# Minibinder design against LgrE

This site on linear gramicidin dehydrogenase LgrE, from Pseudomonas fluorescens, poses a mixed chemical problem: a binder must hydrogen bond to the polar backbone of a β-strand while covering the largely hydrophobic helices around it.

Target sequence: MVTRDGLIDYLLAHYARWCVPPFALFGHSLGGRIAFEFQWVLEQTRGLKAVRLFVSGCLEPERFAEAMRIRERDLSDSTLLRVLAGLGGTPPELMANPALMDAALPMIRADFQLAINLSKSAVTPVSVPIDLLLGSQDKVTSLFEDYPGWTRHTSRGCQVSVIEGDHFFIRSQAISVARLVGQKLQEFALNEG

Starting binder: MSELIYDPAEKGDKPPSSPAVFVILVRVEGIIFIIPIPFAKSEYEDGKKFVKTLIKVIDEMNK

The two are predicted to dock like this:
Amino acid sequence: MVTRDGLIDYLLAHYARWCVPPFALFGHSLGGRIAFEFQWVLEQTRGLKAVRLFVSGCLEPERFAEAMRIRERDLSDSTLLRVLAGLGGTPPELMANPALMDAALPMIRADFQLAINLSKSAVTPVSVPIDLLLGSQDKVTSLFEDYPGWTRHTSRGCQVSVIEGDHFFIRSQAISVARLVGQKLQEFALNEG
Amino acid sequence: MSELIYDPAEKGDKPPSSPAVFVILVRVEGIIFIIPIPFAKSEYEDGKKFVKTLIKVIDEMNK
């Protein structure tokens, strides 16, 4: 079982020493929710603030919690397979091979269980700028819901960029995402000079 | 200058049994990026490819 507190204790013990400003956090999908939680803990317990928090392809915390409340009710193999098929990123050979999929499901279920456990945290805003990246064809997120929602979860402003692609735009548009990140870092360097 | 600082697969580190999270550390423009990646292997491989792309693209932008 992966608990929120166990995850946070692990991240603090092993990676807080790298969180010396200037530092940034970047996460995609569940990784984005983890990055948000870690930033919150860093500032509450250590006074450490990322210069930017990049959140990619991730529901804002309130919509994340609602989605996980629904998922928690049914983690059956058939439901997980249906959810993965709807996302579109699972290799076709894996979807077509029941034995390979059965071998992968325990790790997929563990990721969903971590997401469920994170979703139960009380959510208060971070004090760092959020750079939100959303896929134009991503069925998980909604520009009209998640941009305002993420904006409510920071006191330092949220900028959104819409990237062409589905939930896996970080794979299909990696160059575009990297250029965006580079542009944001160049803007930071100029403003700090 | 951008550089990979830590990739658990390249250091031979095993992922923790709990929590199931990899972290990649990369320095980009003097800023340390901390990139938590959930344990599923395909997500880790995607994250690793993204970090390599990030390093390459940002180094090109600075020329």

The 63-residue binder paired its third strand with target Ala24 and Phe26, and laid its helix along target Ile170 to Gln186. Its first two strands and the loop between them covered target Leu7, Tyr10, Tyr15 and Trp18.

All structures here were predicted, and all outcomes computed from their interfaces rather than measured. Each trial was compared with the baseline, the best design up to that point, and mutations were carried forward only where stated.

Trial 1. P36I replaced a third-strand proline that rested on target Ile34 and Ala35. Predicted affinity was about the same. The isoleucine kept both contacts and, having the backbone NH that proline lacks, hydrogen bonded to target Phe26. The contacts did not explain why this brought no gain.

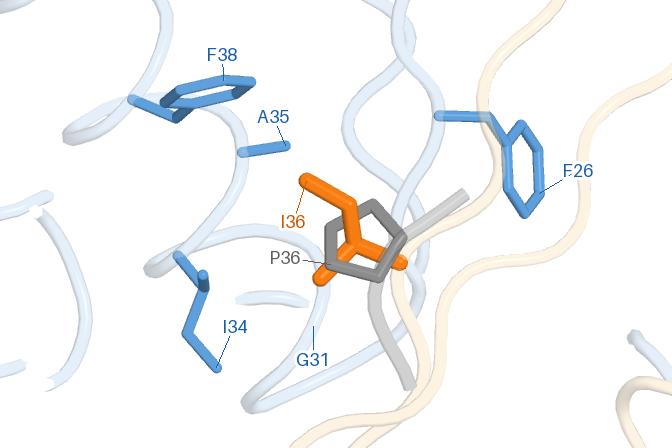
P36I beside target Phe26, Ile34 and Ala35, with the old side chain gray, the new one orange and target residues blue. Dashes in these pictures mark polar contacts in a single prediction; some don't hold up in repeat predictions, and the text doesn't count them.

Trial 2. F50Y added a hydroxyl to the helix phenylalanine that lay against target Phe26, Ile170 and Val177. The modelled interaction got weaker. The tyrosine kept the first two contacts but lost Val177, probably because a polar tip fitted poorly among these nonpolar side chains.

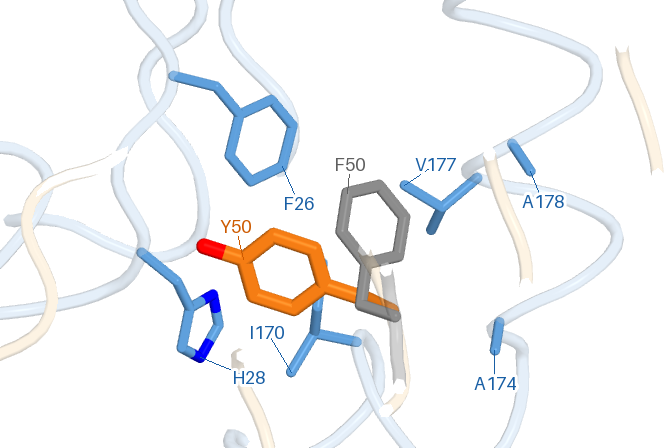
F50Y among target Phe26, Ile170 and Val177.

Trial 3. I34L altered a third-strand residue that touched target Cys19, Phe23 and Leu25 and made backbone hydrogen bonds with Ala24 and Phe26. The variant was inferior by the score. Leucine retained all these partners, so the contacts offered no clear cause.

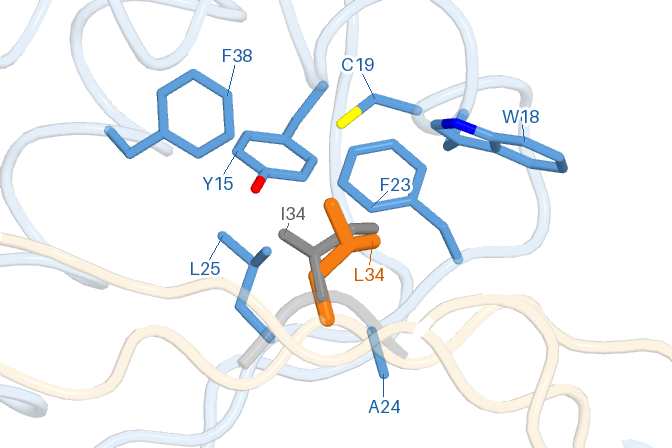
I34L with target Cys19, Phe23, Ala24 and Leu25.

Trial 4. P19N put asparagine in place of a loop proline lying on target Leu7 and Tyr10. The modelled interaction hardly changed. The asparagine touched only Tyr10, which binder Pro15 now reached too, perhaps offsetting the loss.

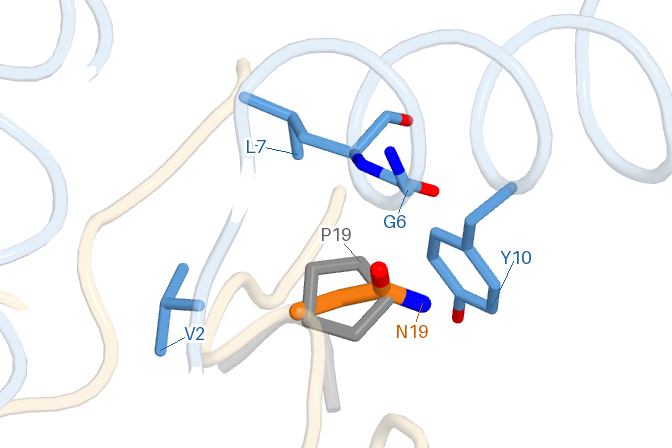
P19N near target Leu7 and Tyr10.

Trial 5. V21P+I35V changed a loop valine on target Leu7 and a third-strand isoleucine on target Phe26. Predicted affinity was higher, and both mutations entered the baseline. Binder Pro21 touched target Leu7 and Tyr10, while binder Val35 stayed on Phe26. Binder Pro19 moved from target Leu7 to Met107, binder Ala20 reached target Tyr10, and binder Glu29 hydrogen bonded to target Gln186. Proline may have set the loop in a better shape, but neither mutation was tested alone.

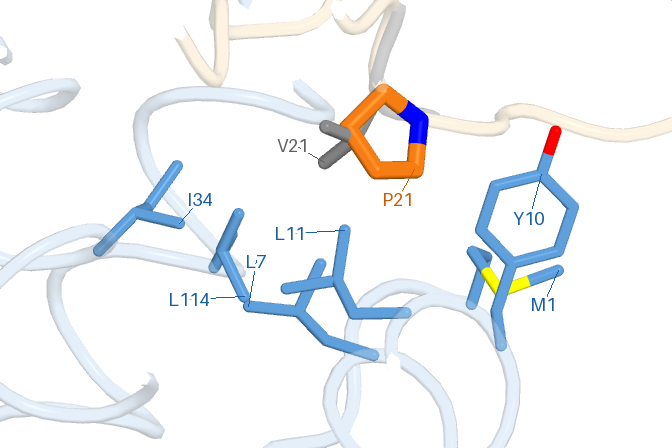
V21P beside target Leu7, Tyr10 and Leu11.

Trial 6. P36I was tried on the new baseline, where the proline still lay on target Ile34 and Ala35. The design was superior by the score and became the baseline. The isoleucine kept those contacts and again bonded to the backbone of target Phe26, but now also reached target Phe38. The contrast with trial 1 suggested that the intervening mutations let it pack more favorably while extending the strand pairing.

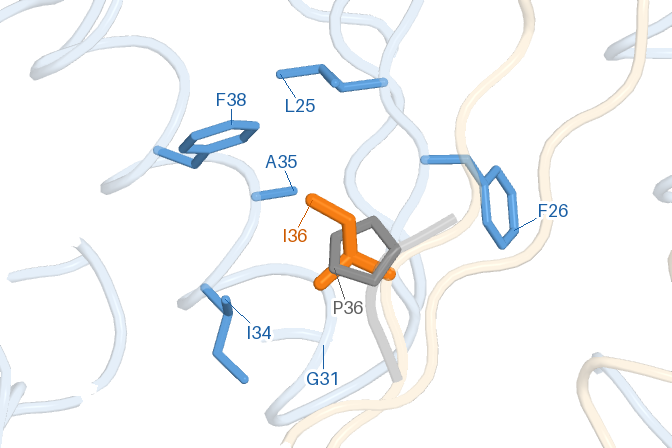
P36I with target Phe26, Ile34, Ala35 and Phe38.

Trial 7. E43S removed a helix glutamate that only grazed the like-charged target Asp111. This left predicted affinity essentially unchanged. The serine found no lasting partner, and any repulsion it relieved was probably small.

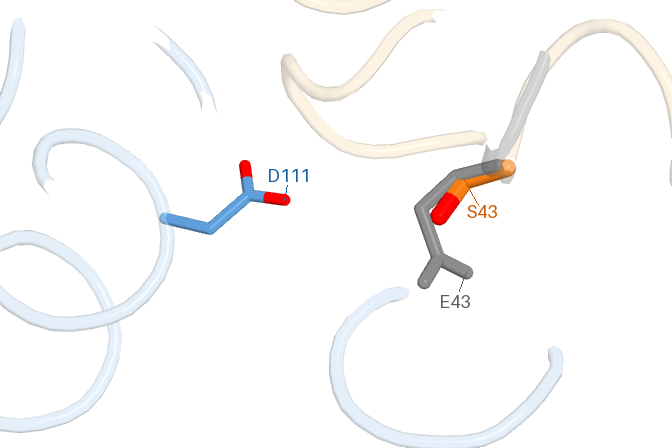
E43S near target Asp111.

Trial 8. I32V+L54M changed a third-strand isoleucine on target Phe23 and a helix leucine on target Ala178 and Val181. The pair was level with the baseline by the score. Binder Val32 kept the backbone bonds to target Pro22 and Ala24 but traded Phe23 for Trp18, while binder Met54 touched only Ala178. Either both positions were tolerant or the effects cancelled.

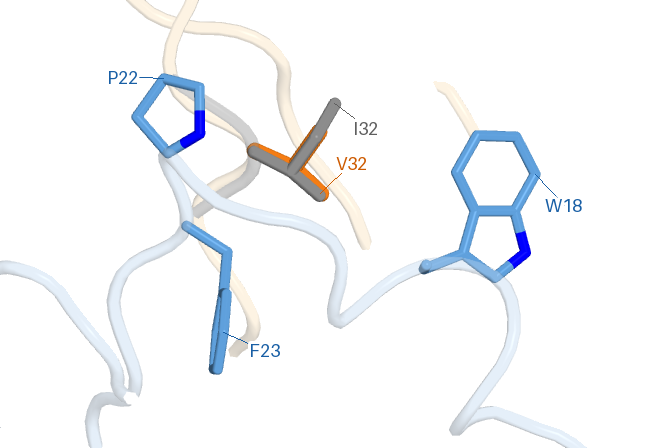
I32V beside target Trp18, Pro22 and Phe23.

Trial 9. D46S replaced the helix aspartate that formed a salt bridge with target Arg171. The modelled interaction held steady. The serine hydrogen bonded to that arginine, and binder Lys49 bonded to its backbone, which may have made up for the lost charge pair.

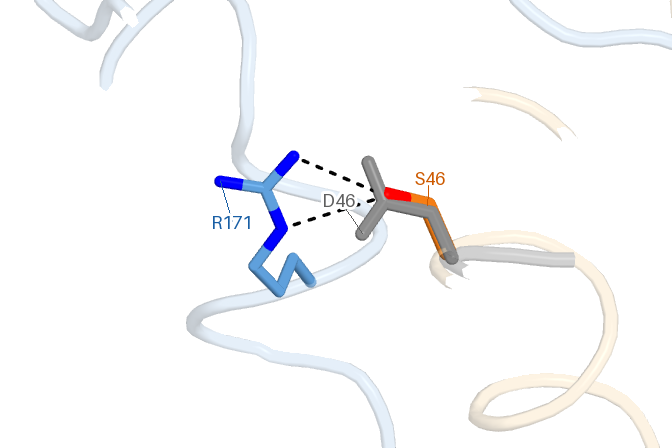
D46S next to target Arg171.

Trial 10. I34L was repeated, with the isoleucine now touching target Leu25 alongside its backbone bonds to Ala24 and Phe26. Little changed in predicted affinity. Leucine kept these and added target Cys19 and Phe23, but binder Ile36 lost target Phe38, possibly an even trade. Leucine had offered no advantage in either setting.

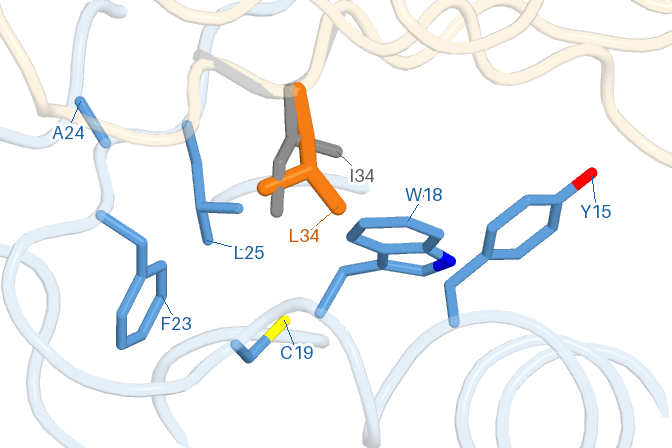
I34L among target Cys19, Phe23 and Leu25.

Trial 11. F50L removed the helix ring that contacted target Phe26, Ile170, Val177 and Ala178. By the score, the variant was comparable to the baseline. Leucine held all but Ile170. Together with trial 2, this suggested that the position needed nonpolar bulk more than an aromatic ring.

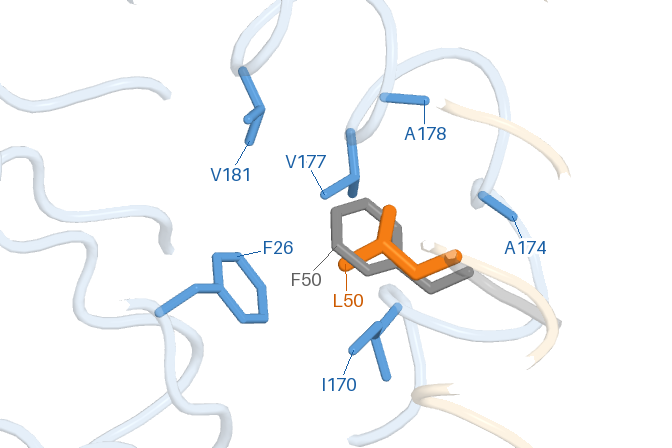
F50L with target Phe26, Ile170, Val177 and Ala178.

Trial 12. A20P+P21V moved a loop proline back one place. Binder Ala20 had touched target Met1 and Tyr10, and binder Pro21 had touched target Leu7, Tyr10 and Leu11. Predicted affinity was lower. The new proline met target Val2, Leu7 and Tyr10, and the valine kept its predecessor's contacts. However, binder Pro19 lost target Met107 and Ala110, and binder Ile36 lost target Phe38. An altered loop shape was a plausible cause, though the two mutations could not be separated.

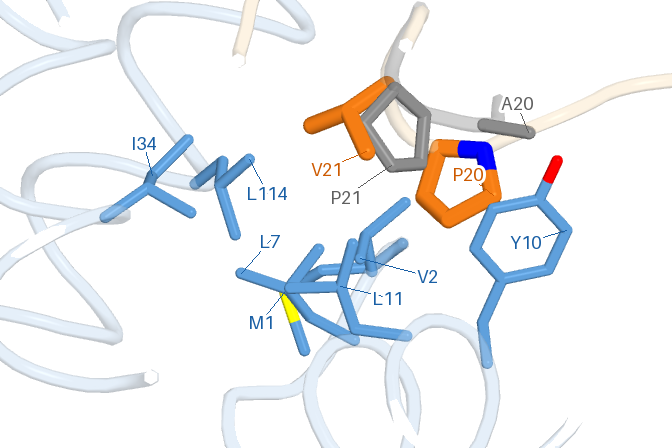
A20P+P21V near target Met1, Val2, Leu7, Tyr10 and Leu11.

Trial 13. P19V+I31P replaced a loop proline that contacted target Met1, Met107 and Ala110, and a third-strand isoleucine nestled among target Pro22, Phe23, Leu185 and Phe188. The result was a weaker modelled interaction. The binder shifted on the target, leaving its Val19 on target Leu7 and Tyr10 and its Pro31 on target Ala189 alone. Proline may have distorted the strand and given up a hydrophobic anchor, but the loop mutation could also have contributed.

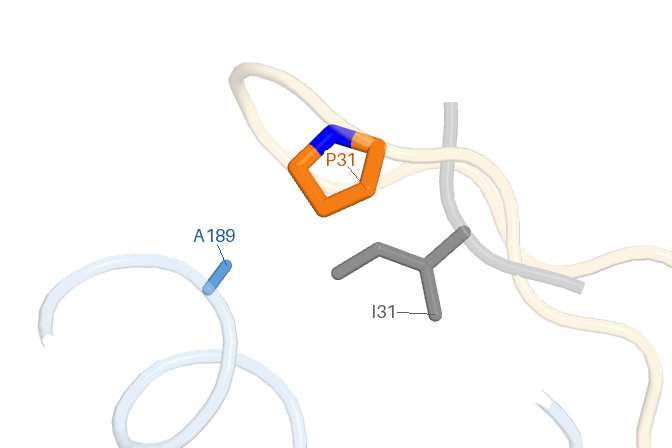
I31P near target Ala189, with the old binder laid onto the new pose.

Trial 14. V35L enlarged the third-strand valine resting on target Phe26. Predicted affinity stayed close to that of the baseline. Leucine touched the same ring and nothing more, so its extra carbon apparently found no useful surface.

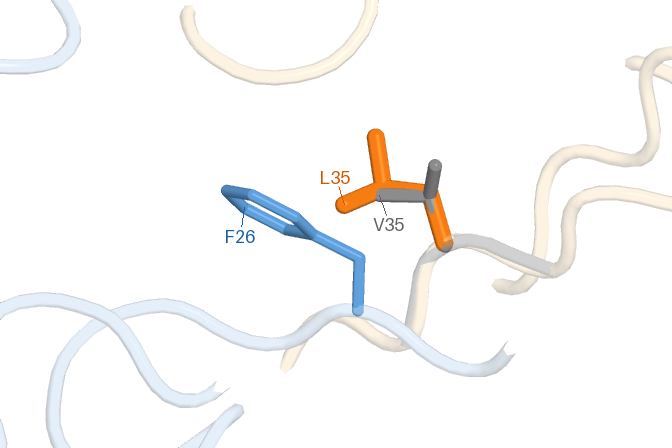
V35L against target Phe26.

Trial 15. I58S put a small polar residue in place of a helix isoleucine lying over target Gly182. The score showed no clear difference. The serine made no consistent contact, suggesting that packing at this spot near the helix end contributed little.

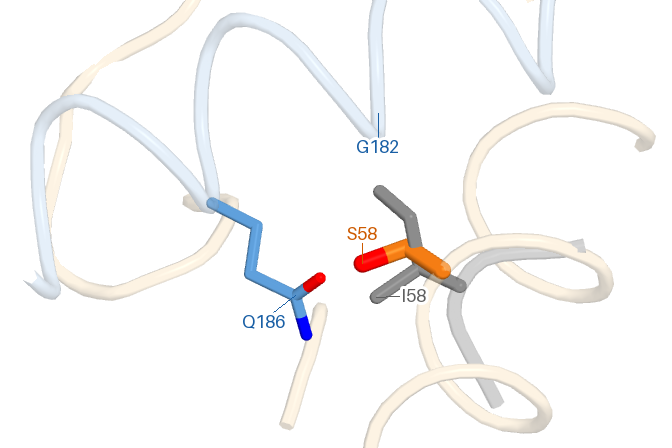
I58S near target Gly182 and Gln186.

Trial 16. I5Y replaced a first-strand isoleucine that leaned on target Trp18. The modelled interaction got stronger, and the mutation joined the baseline. The tyrosine itself had no stable target contact. Instead, binder Leu4 took up Trp18, binder Pro8 replaced binder Tyr6 on target Tyr15, and the backbone of binder Pro15 hydrogen bonded to target Tyr10. The benefit was probably indirect, arising from a repositioned strand and loop.

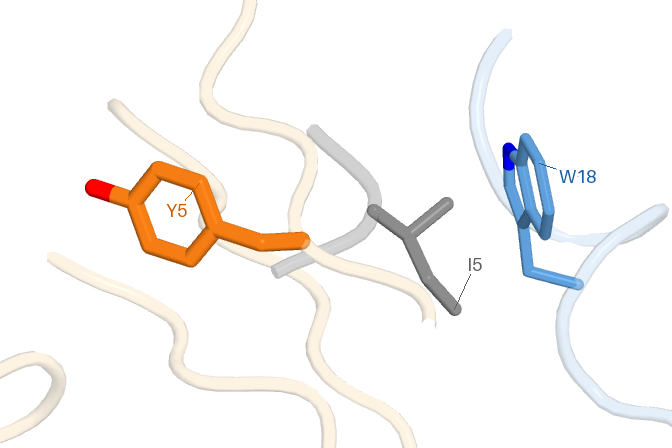
I5Y near target Trp18.

Trial 17. L4F swapped the first-strand leucine now on target Trp18 for an aromatic residue. Predicted affinity was much as before. Phenylalanine met the same tryptophan, which leucine seemingly covered well enough.

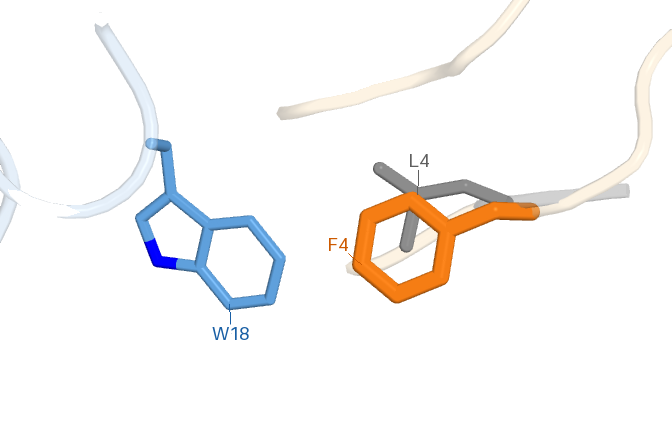
L4F beside target Trp18.

The best design came from trial 16 and carried I5Y+V21P+I35V+P36I. It was far superior to the start by the score, and its interface was predicted with confidence.

Final binder: MSELYYDPAEKGDKPPSSPAPFVILVRVEGIIFIVIIPFAKSEYEDGKKFVKTLIKVIDEMNK

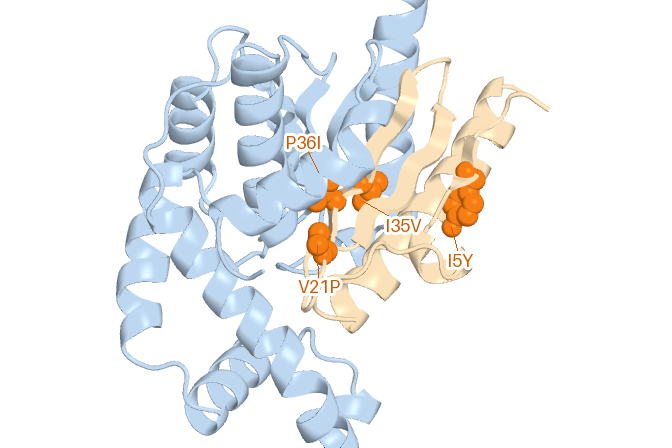
The final complex, with the target pale blue, the binder pale orange and the side chains that differ from the start as orange spheres.

The predictions favored a binder built around a hydrophobic strand, positions 31 to 36, paired with the backbone of target Pro22, Ala24 and Phe26. On the binder, this meant retaining Ile31, Ile34 and the untested Phe33, with an aliphatic residue at 35. Isoleucine at 36 supplied both a backbone donor and nonpolar packing, but helped only after V21P+I35V. Elsewhere, the predictions favored nonpolar phenylalanine or leucine at binder position 50, a loop with Ala20 and Pro21 against the target's first helix, and tyrosine at 5, with its neighbors covering target Trp18.

Binder positions 43, 46 and 58 each accepted serine, and larger side chains at 4 and 35 added nothing to predicted affinity. The computed results argued against tyrosine at 50, leucine at 34 (neutral at best), and the proline-moving pairs A20P+P21V and P19V+I31P.